Side-chain edits in a minibinder against a GreA/GreB C-terminal domain protein

The target was a transcription elongation factor GreA/GreB C-terminal domain-containing protein from Eubacteriales.

Target sequence: MSFLISHENCRRLHEQITAITACATALEKENKRLDEELSYLTGVYLPQIKKLLAEAECDDAHGMAVPQAVIGSDVNVTDMDTDEEFHFRIVSSATFELEGDDVTFSSPIGKALMMRKVGDIVEFNAPIGTIRYKIVSITLNSDIDFTNHKSVQTV

Starting binder sequence: MRRRRRRRRGRGLDSFERIVERLFRRLVRRNGPLDRREQLEAAERLIERVFQFMYGRPADEKAKRFFREMAEELVQ

Here is the predicted structure of the unmutated complex.
């Protein structure tokens, strides 16, 4: 029933919870509103990560695999129409230098991938038609820095 | 965004470049004979749309310069 997540990835996910909570708390102390991304992180993402960790066991048997596409994860997909493989890394908009495999979690592609599982088929509308990707693998190999998250401007 | 230009021989194209190239080939097949200027304009607009789909935000001027360079390579 429970998924095995490496000790390192359990640590990474716990650190995400801490970092996101700290960012939101800091803005509240400065009487600043949470932007749309931070509101998603605190209201939607954190509860899902907490549930994932509560249902998982920390064990290194499965390497760096994680059960769902979390922020910072590497997601490999197959295009259902062409059989071509693509790699995406889910990042935050605060990521300083975006790379060509990066997708932000709030982008159309990122939103379609978030919290999905291996074997899921995700569908999204691109400018030239519908795209369907099947998720082949999900691993977490890096930390994501939330401390440079952009805030909404103060009143 | 200049760090995303990968010219290394042992590395394949990244997902952004591969998606753009695939969609550009489809665009060219569908629209028939466009002159070079029309192809460059279509390529640059396509690259900008893929950028928004992956990153969810408008491109700044540095990224737009990169798009023009990439479009020139696609159209050759």

Binding was never measured, and every structure and outcome described here is a computed prediction.

1. The first trial changed Arg18 to Glu in the binder's first helix. The arginine had formed a salt bridge with the target's Glu84, hydrogen-bonded to the Glu85 backbone and rested against Phe86. The variant ranked far worse than the starting design, which remained the running best. Only the Phe86 contact survived, and an acid beside two target glutamates was probably repelled.

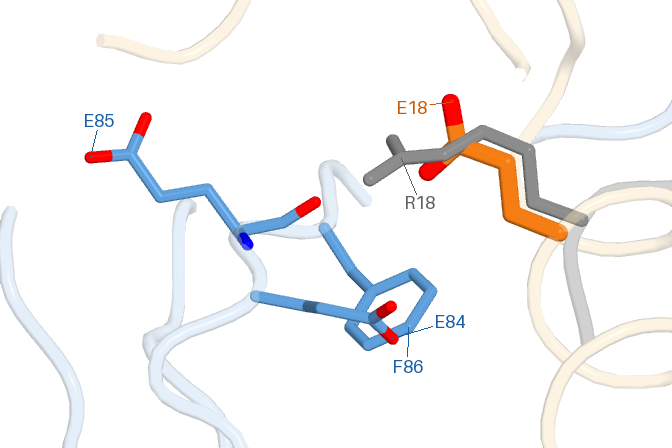
Arg18 to Glu beside the target's Glu84, Glu85 and Phe86, with the old side chain gray, the new one orange and target residues blue. In every panel, a dashed line is a polar contact in that particular model; the text goes by what most predictions agree on, which may be fewer bonds.

2. Arg6, a binder loop residue with no lasting target contact, was changed to Ile. The ranking was essentially unchanged, and the edit was not kept. Isoleucine likewise found no partner, and the loss of a contact between binder Phe53 and target Asn125 seemed to matter little.

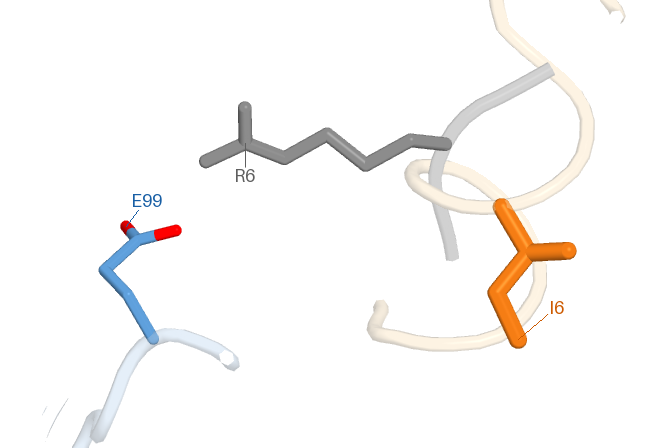
Arg6 to Ile, shown with the target's Glu99.

3. Phe16 to Ala removed a first-helix ring that lay against the target's Gly100, to which the residue also made a backbone-to-backbone hydrogen bond. By the score, the variant was far inferior. It could not be placed reliably on the target. Alanine retains the backbone groups, so the ring was probably needed to cover the glycine or brace the binder's fold.

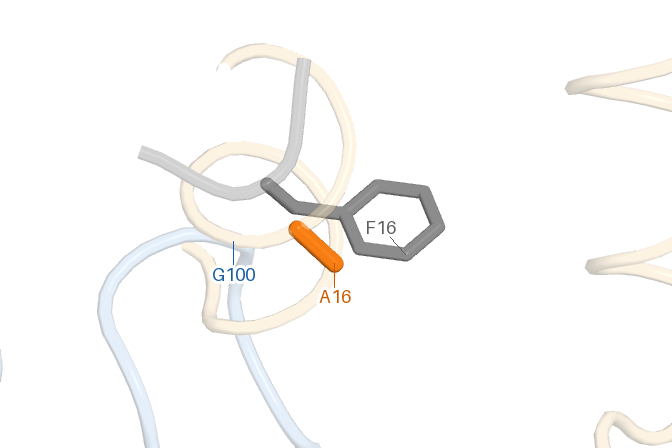
Phe16 to Ala at the target's Gly100, with the variant overlaid on the earlier design's pose.

4. This trial combined Leu23 to Phe in the first helix with Met54 to Phe in the second. Leu23 had touched the target's Ile128, while Met54 had lain against Phe88 and Val103 and hydrogen-bonded through its backbone to Thr104 and Ser107. The pair ranked better and became the running best. Phe23 extended its reach to the target's Ala126, Pro127 and Ile131, and Phe54 added Ile109 to the methionine's contacts. Fuller coverage of nonpolar surface was the likely benefit, though neither edit could be credited separately.

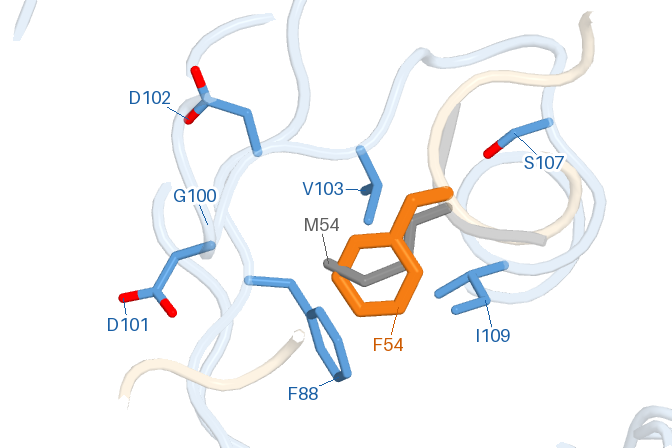
Met54 to Phe among target residues including Phe88, Val103, Ser107 and Ile109.

5. Ser15 to Thr added a methyl group in the first helix, where serine touched the target's Phe88 and hydrogen-bonded to Asp101 and the His87 backbone. The result was superior by the score, and the edit was carried forward. Threonine preserved those interactions and also pressed against Phe86 and Asp101, suggesting that the methyl filled spare room without disturbing the hydroxyl.

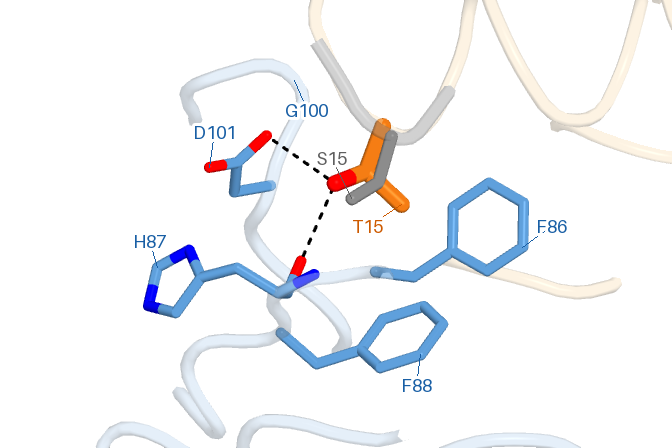
Ser15 to Thr near the target's Phe86, His87, Phe88 and Asp101.

6. Arg22 to His altered a first-helix residue that touched the target's Thr82 and formed a salt bridge with Glu84. It ranked worse than the running best. Histidine lay against Glu84 and Phe86, but offered Glu84 only a hydrogen bond. A shorter, mostly neutral side chain apparently suited this acidic patch less well.

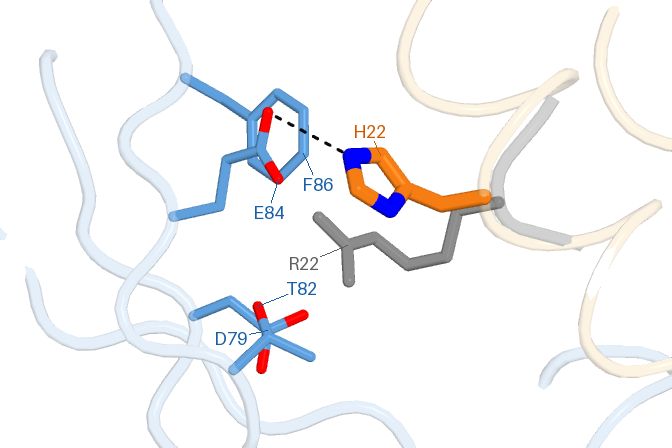
Arg22 to His near the target's Asp79, Thr82, Glu84 and Phe86.

7. Asp14, in the loop just before the binder's first helix, had rested on the target's Gly100 and was changed to Pro. This design was far inferior by the score. Proline instead met the target's Leu98 and Glu99, and binder Phe16 lost both its packing and its hydrogen bond with Gly100. Despite some new contacts elsewhere, the rigid ring probably distorted the approach to this target loop.

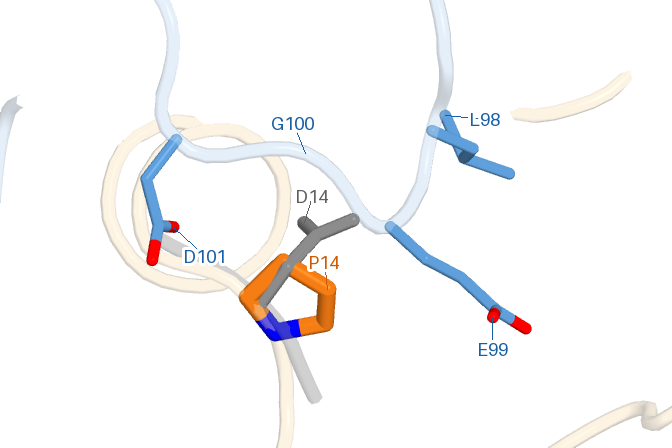
Asp14 to Pro beside the target loop from Leu98 to Asp101.

8. Asp14 to Glu was paired with Phe23 to Ala. The binder's aspartate had touched the target's Gly100, and its phenylalanine had covered Ala126, Pro127, Ile128 and Ile131. Together the edits ranked far worse. Glu14 merely grazed the target's Asp101, Ala23 reached only Ile128, and binder Arg26 lost its contact with Ile128. Uncovering the nonpolar patch plausibly hurt, but the longer acid may have contributed.

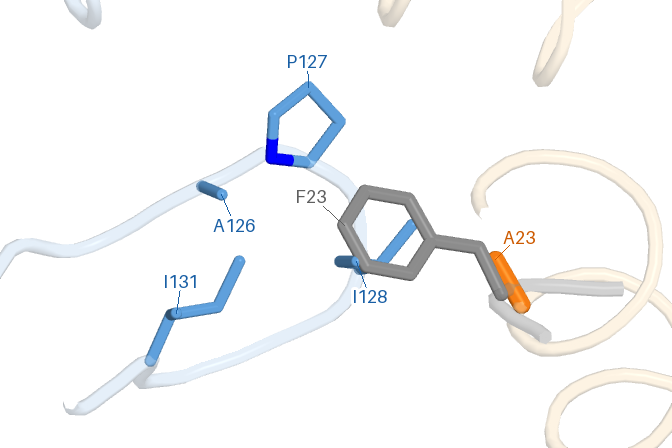
Phe23 to Ala opposite the target's Ala126, Pro127, Ile128 and Ile131.

9. Arg18 to Pro replaced a binder residue that, in the running best, touched the target's Phe86 and hydrogen-bonded to the Glu85 backbone. The ranking was far worse, and no dependable binding pose emerged. Proline could not supply arginine's hydrogen bond and probably disrupted the first helix as well.

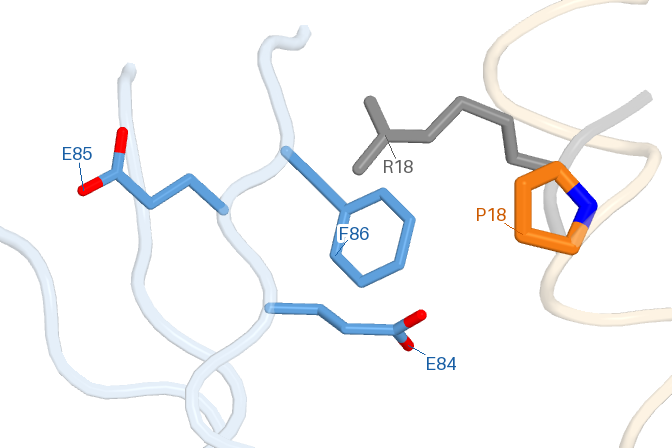
Arg18 to Pro, shown with the target's Glu84, Glu85 and Phe86.

10. Arg22 to Lys exchanged one basic residue for another where the binder touched the target's Thr82 and paired with Glu84. The two designs ranked about level, so arginine stayed. Lysine formed salt bridges with Asp79 and Glu84 and a hydrogen bond with Thr82. Taken with the histidine result, this suggested that reach and positive charge mattered more than the particular basic group.

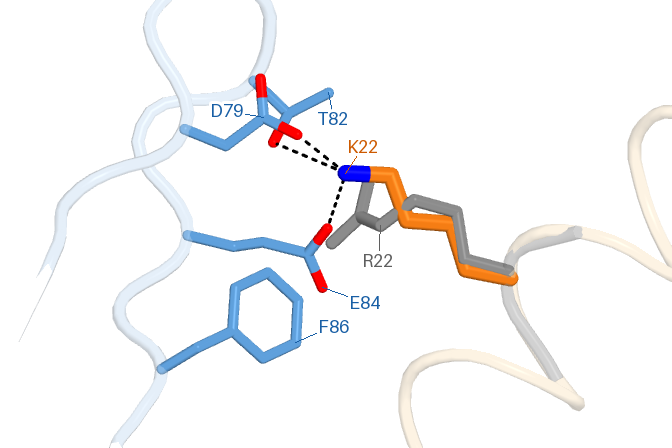
Arg22 to Lys near the target's Asp79, Thr82 and Glu84.

11. Tyr55 to Leu altered a second-helix residue that lay against the target's Leu98 and made a backbone hydrogen bond to Thr104. The score placed the variant far below the running best. Leucine lost both interactions and only brushed the target's Val103, Ser107 and Pro108, while binder Phe16 came away from Gly100. The longer aromatic side chain may have helped hold the target's loop against the binder.

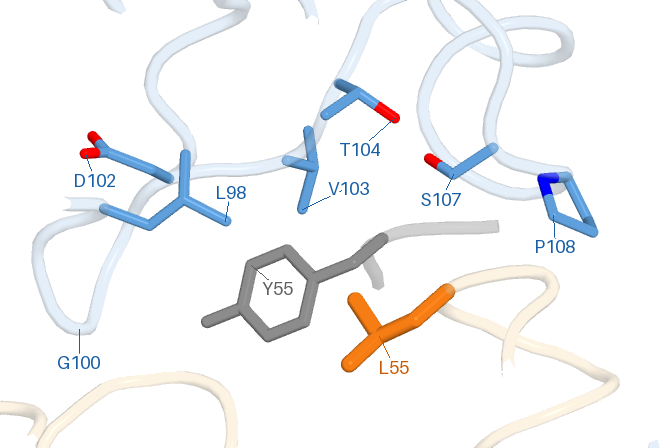
Tyr55 to Leu among target residues including Leu98, Val103, Thr104 and Ser107.

12. Arg22 to Tyr was made together with Leu46 to Phe in the second helix. The arginine had engaged the target's Thr82 and Glu84, whereas the leucine had only skimmed Pro127. This combination ranked far worse and had no reliable position on the target. Loss of the charge at 22 fitted the earlier trials, although crowding by either ring could also have been responsible.

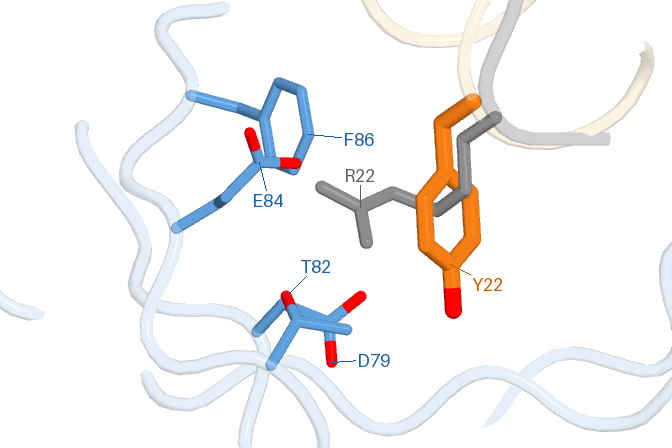
Arg22 to Tyr, shown with the target's Asp79, Thr82, Glu84 and Phe86.

13. Thr15 to Ala accompanied Arg49 to Glu in the second helix. The threonine had hydrogen-bonded to the target's His87 and Asp101 beside Phe86 and Phe88, and the arginine had rested on Pro127. The variant proved far inferior by the score. The binder shifted, with Ala15 retaining only the two phenylalanine contacts, Glu49 scarcely reaching Pro127, and Asp14 and Phe16 leaving the target's Gly100. The missing hydroxyl was a likely cause, but was not separated from the charge reversal.

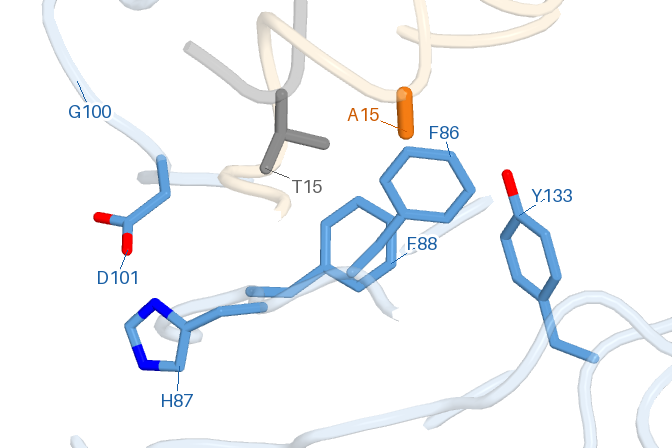
Thr15 to Ala near the target's Phe86, His87, Phe88 and Asp101.

14. Ile19 to Met in the first helix was combined with Phe53 to Trp in the second. Ile19 had touched the target's Phe86 and Phe88. Phe53 had contacted Pro108, Ile109 and the stretch from Phe124 to Pro127, with backbone hydrogen bonds to Ser107 and Ile109. The ranking hardly moved, and neither edit was retained. Met19 added the target's Tyr133 and Trp53 traded Asn125 for Ile131, while binder Phe23 lost Pro127. The changes seemed to redistribute the packing without improving it.

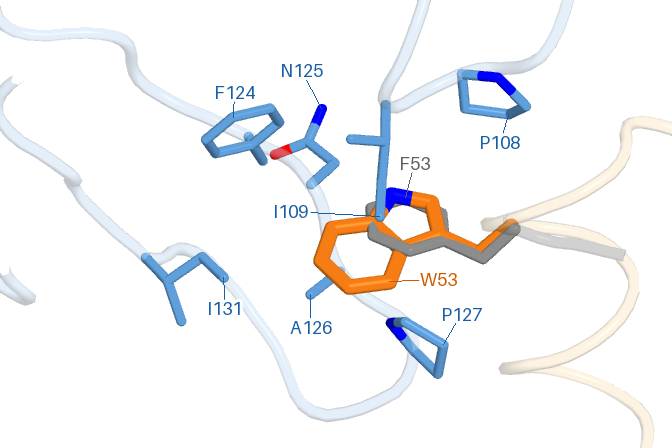
Phe53 to Trp among target residues including Pro108, Ile109, Phe124 and Ile131.

15. Phe53 to Leu put a smaller side chain where the binder's ring had met the target's Pro108, Ile109 and Phe124 through Pro127. It ranked better and became the running best. Leucine kept both backbone hydrogen bonds and most of the packing, but gave up Asn125 and Pro127. The contacts did not explain the gain, although leucine may have fitted with less strain or better suited the helix.

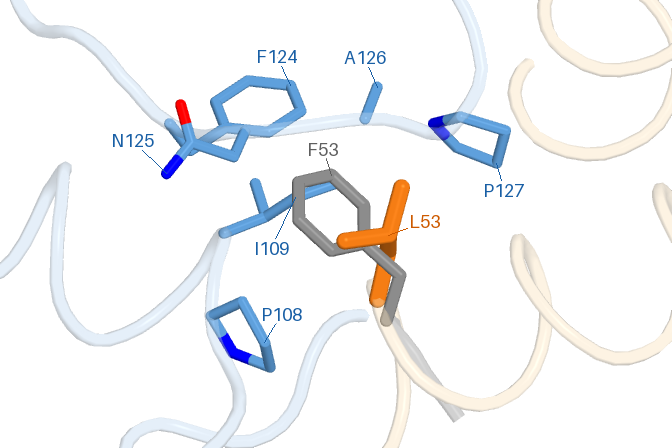
Phe53 to Leu beside the target's Pro108, Ile109, Phe124 and Ala126.

16. Tyr55 to Leu was tried again, now alongside Leu53, with the tyrosine still touching the target's Leu98 and bonding to Thr104. The outcome was far inferior by the score. Leu55 made only glancing contact with the target's Asp102 and Ser107, binder Phe16 no longer lay on Gly100, and binder Leu53 lost its bond to Ser107. The repetition suggested that tyrosine supported its neighbours at the interface.

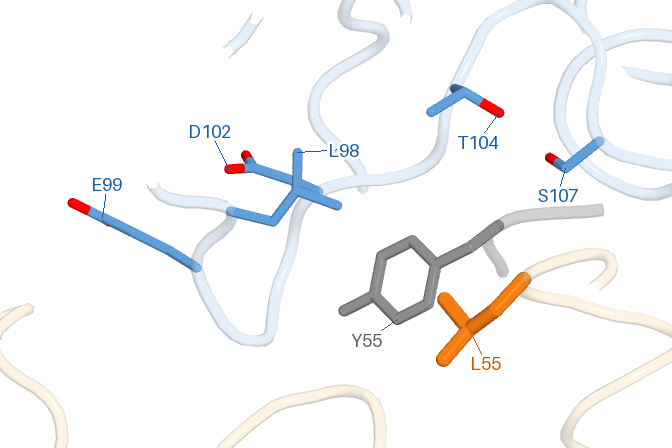
Tyr55 to Leu near the target's Leu98, Asp102, Thr104 and Ser107.

17. Met1 to Phe, at the binder's amino terminus, was paired with Ala42 to Met in the second helix. Neither original residue had a persistent target contact. The variant ranked about the same and was set aside. Phe1 just reached the target's Leu98, Met42 found no partner, and binder Leu27 gained a contact with Ile128. Both edits were probably too peripheral to matter.

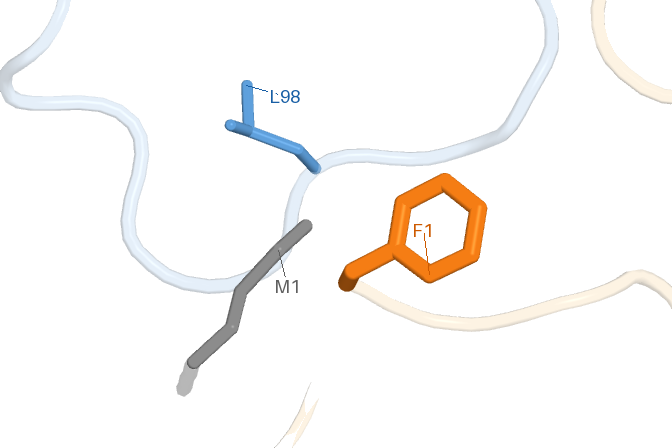
Met1 to Phe near the target's Leu98, with the old binder overlaid on the new pose.

18. Phe54 to Tyr added a hydroxyl to the binder ring seated against the target's Phe88, Val103 and Ile109. It ranked far worse. Tyrosine kept the same packing partners and backbone hydrogen bonds, and binder Phe51 and Tyr55 even gained contacts, so the contacts did not account for the decline. Burying an unpaired hydroxyl in a nonpolar pocket was a plausible cause.

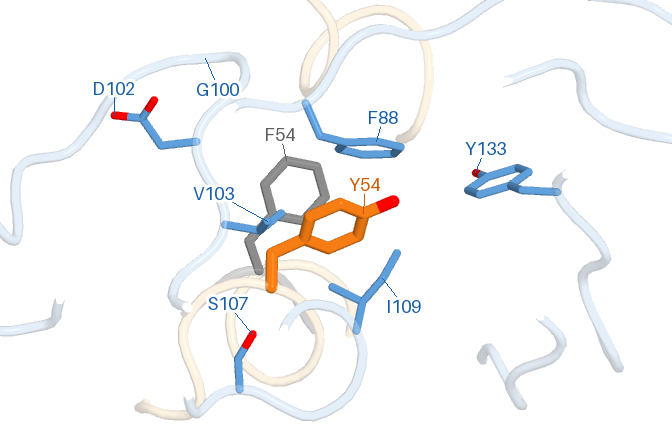
Phe54 to Tyr among target residues including Phe88, Val103 and Ile109.

19. Asp14 to Thr was combined with Arg45 to Asp in the second helix. Asp14 had lain on the target's Gly100, and Arg45 had no consistent partner. The score showed no real difference, and the running best stood. Thr14 kept the Gly100 contact and Asp45 stayed clear of the target, suggesting that position 14 did not require an acid.

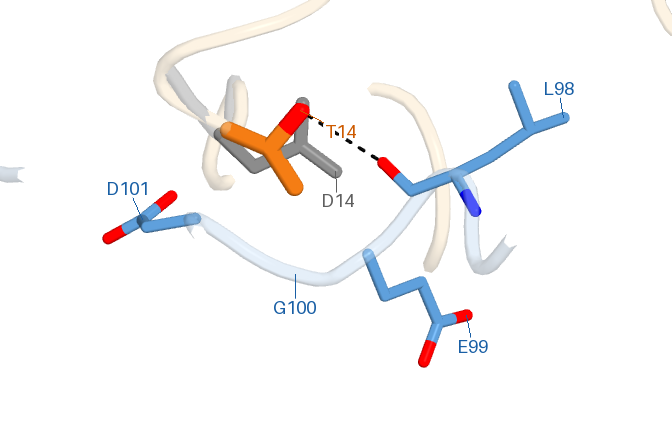
Asp14 to Thr beside the target's Gly100 and its neighbouring loop residues.

The best design overall came from trial 15 and carried Ser15 to Thr, Leu23 to Phe, Phe53 to Leu and Met54 to Phe. It ranked far better than the starting design, and its interface was predicted with confidence.

Final binder sequence: MRRRRRRRRGRGLDTFERIVERFFRRLVRRNGPLDRREQLEAAERLIERVFQLFYGRPADEKAKRFFREMAEELVQ

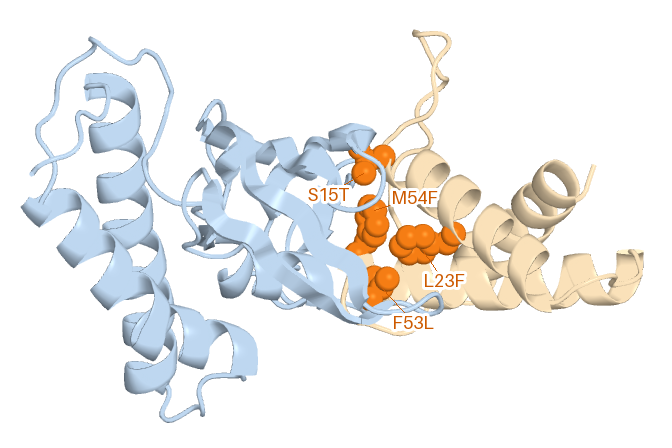
The final complex, with the target pale blue, the binder pale orange and the side chains that differ from the start as orange spheres.

Along the binder's first helix, the predictions favored threonine at 15, bonded to the target's His87 and Asp101, and phenylalanine at 16 over Gly100, preceded by a short polar residue at 14. They favored arginine at 18 and arginine or lysine at 22, facing the acidic region around the target's Glu84. Binder position 19 supplied a nonpolar side chain against the target's Phe86 and Phe88, and a phenylalanine at 23 covered Ala126, Ile128 and Ile131.

In the second helix, binder positions 53 to 55 carried the interface, with backbone hydrogen bonds to the target's Thr104, Ser107 and Ile109. The predictions favored leucine over an aromatic ring at 53, a wholly nonpolar residue such as phenylalanine at 54, and tyrosine at 55 against the target's Leu98. They disfavored proline at 14 or 18, an acid at 18, histidine at 22, a ring hydroxyl at 54 and loss of the ring at 16 or 55. Alanine at 15 or 23 also appeared unfavorable, though each was tested only alongside another edit.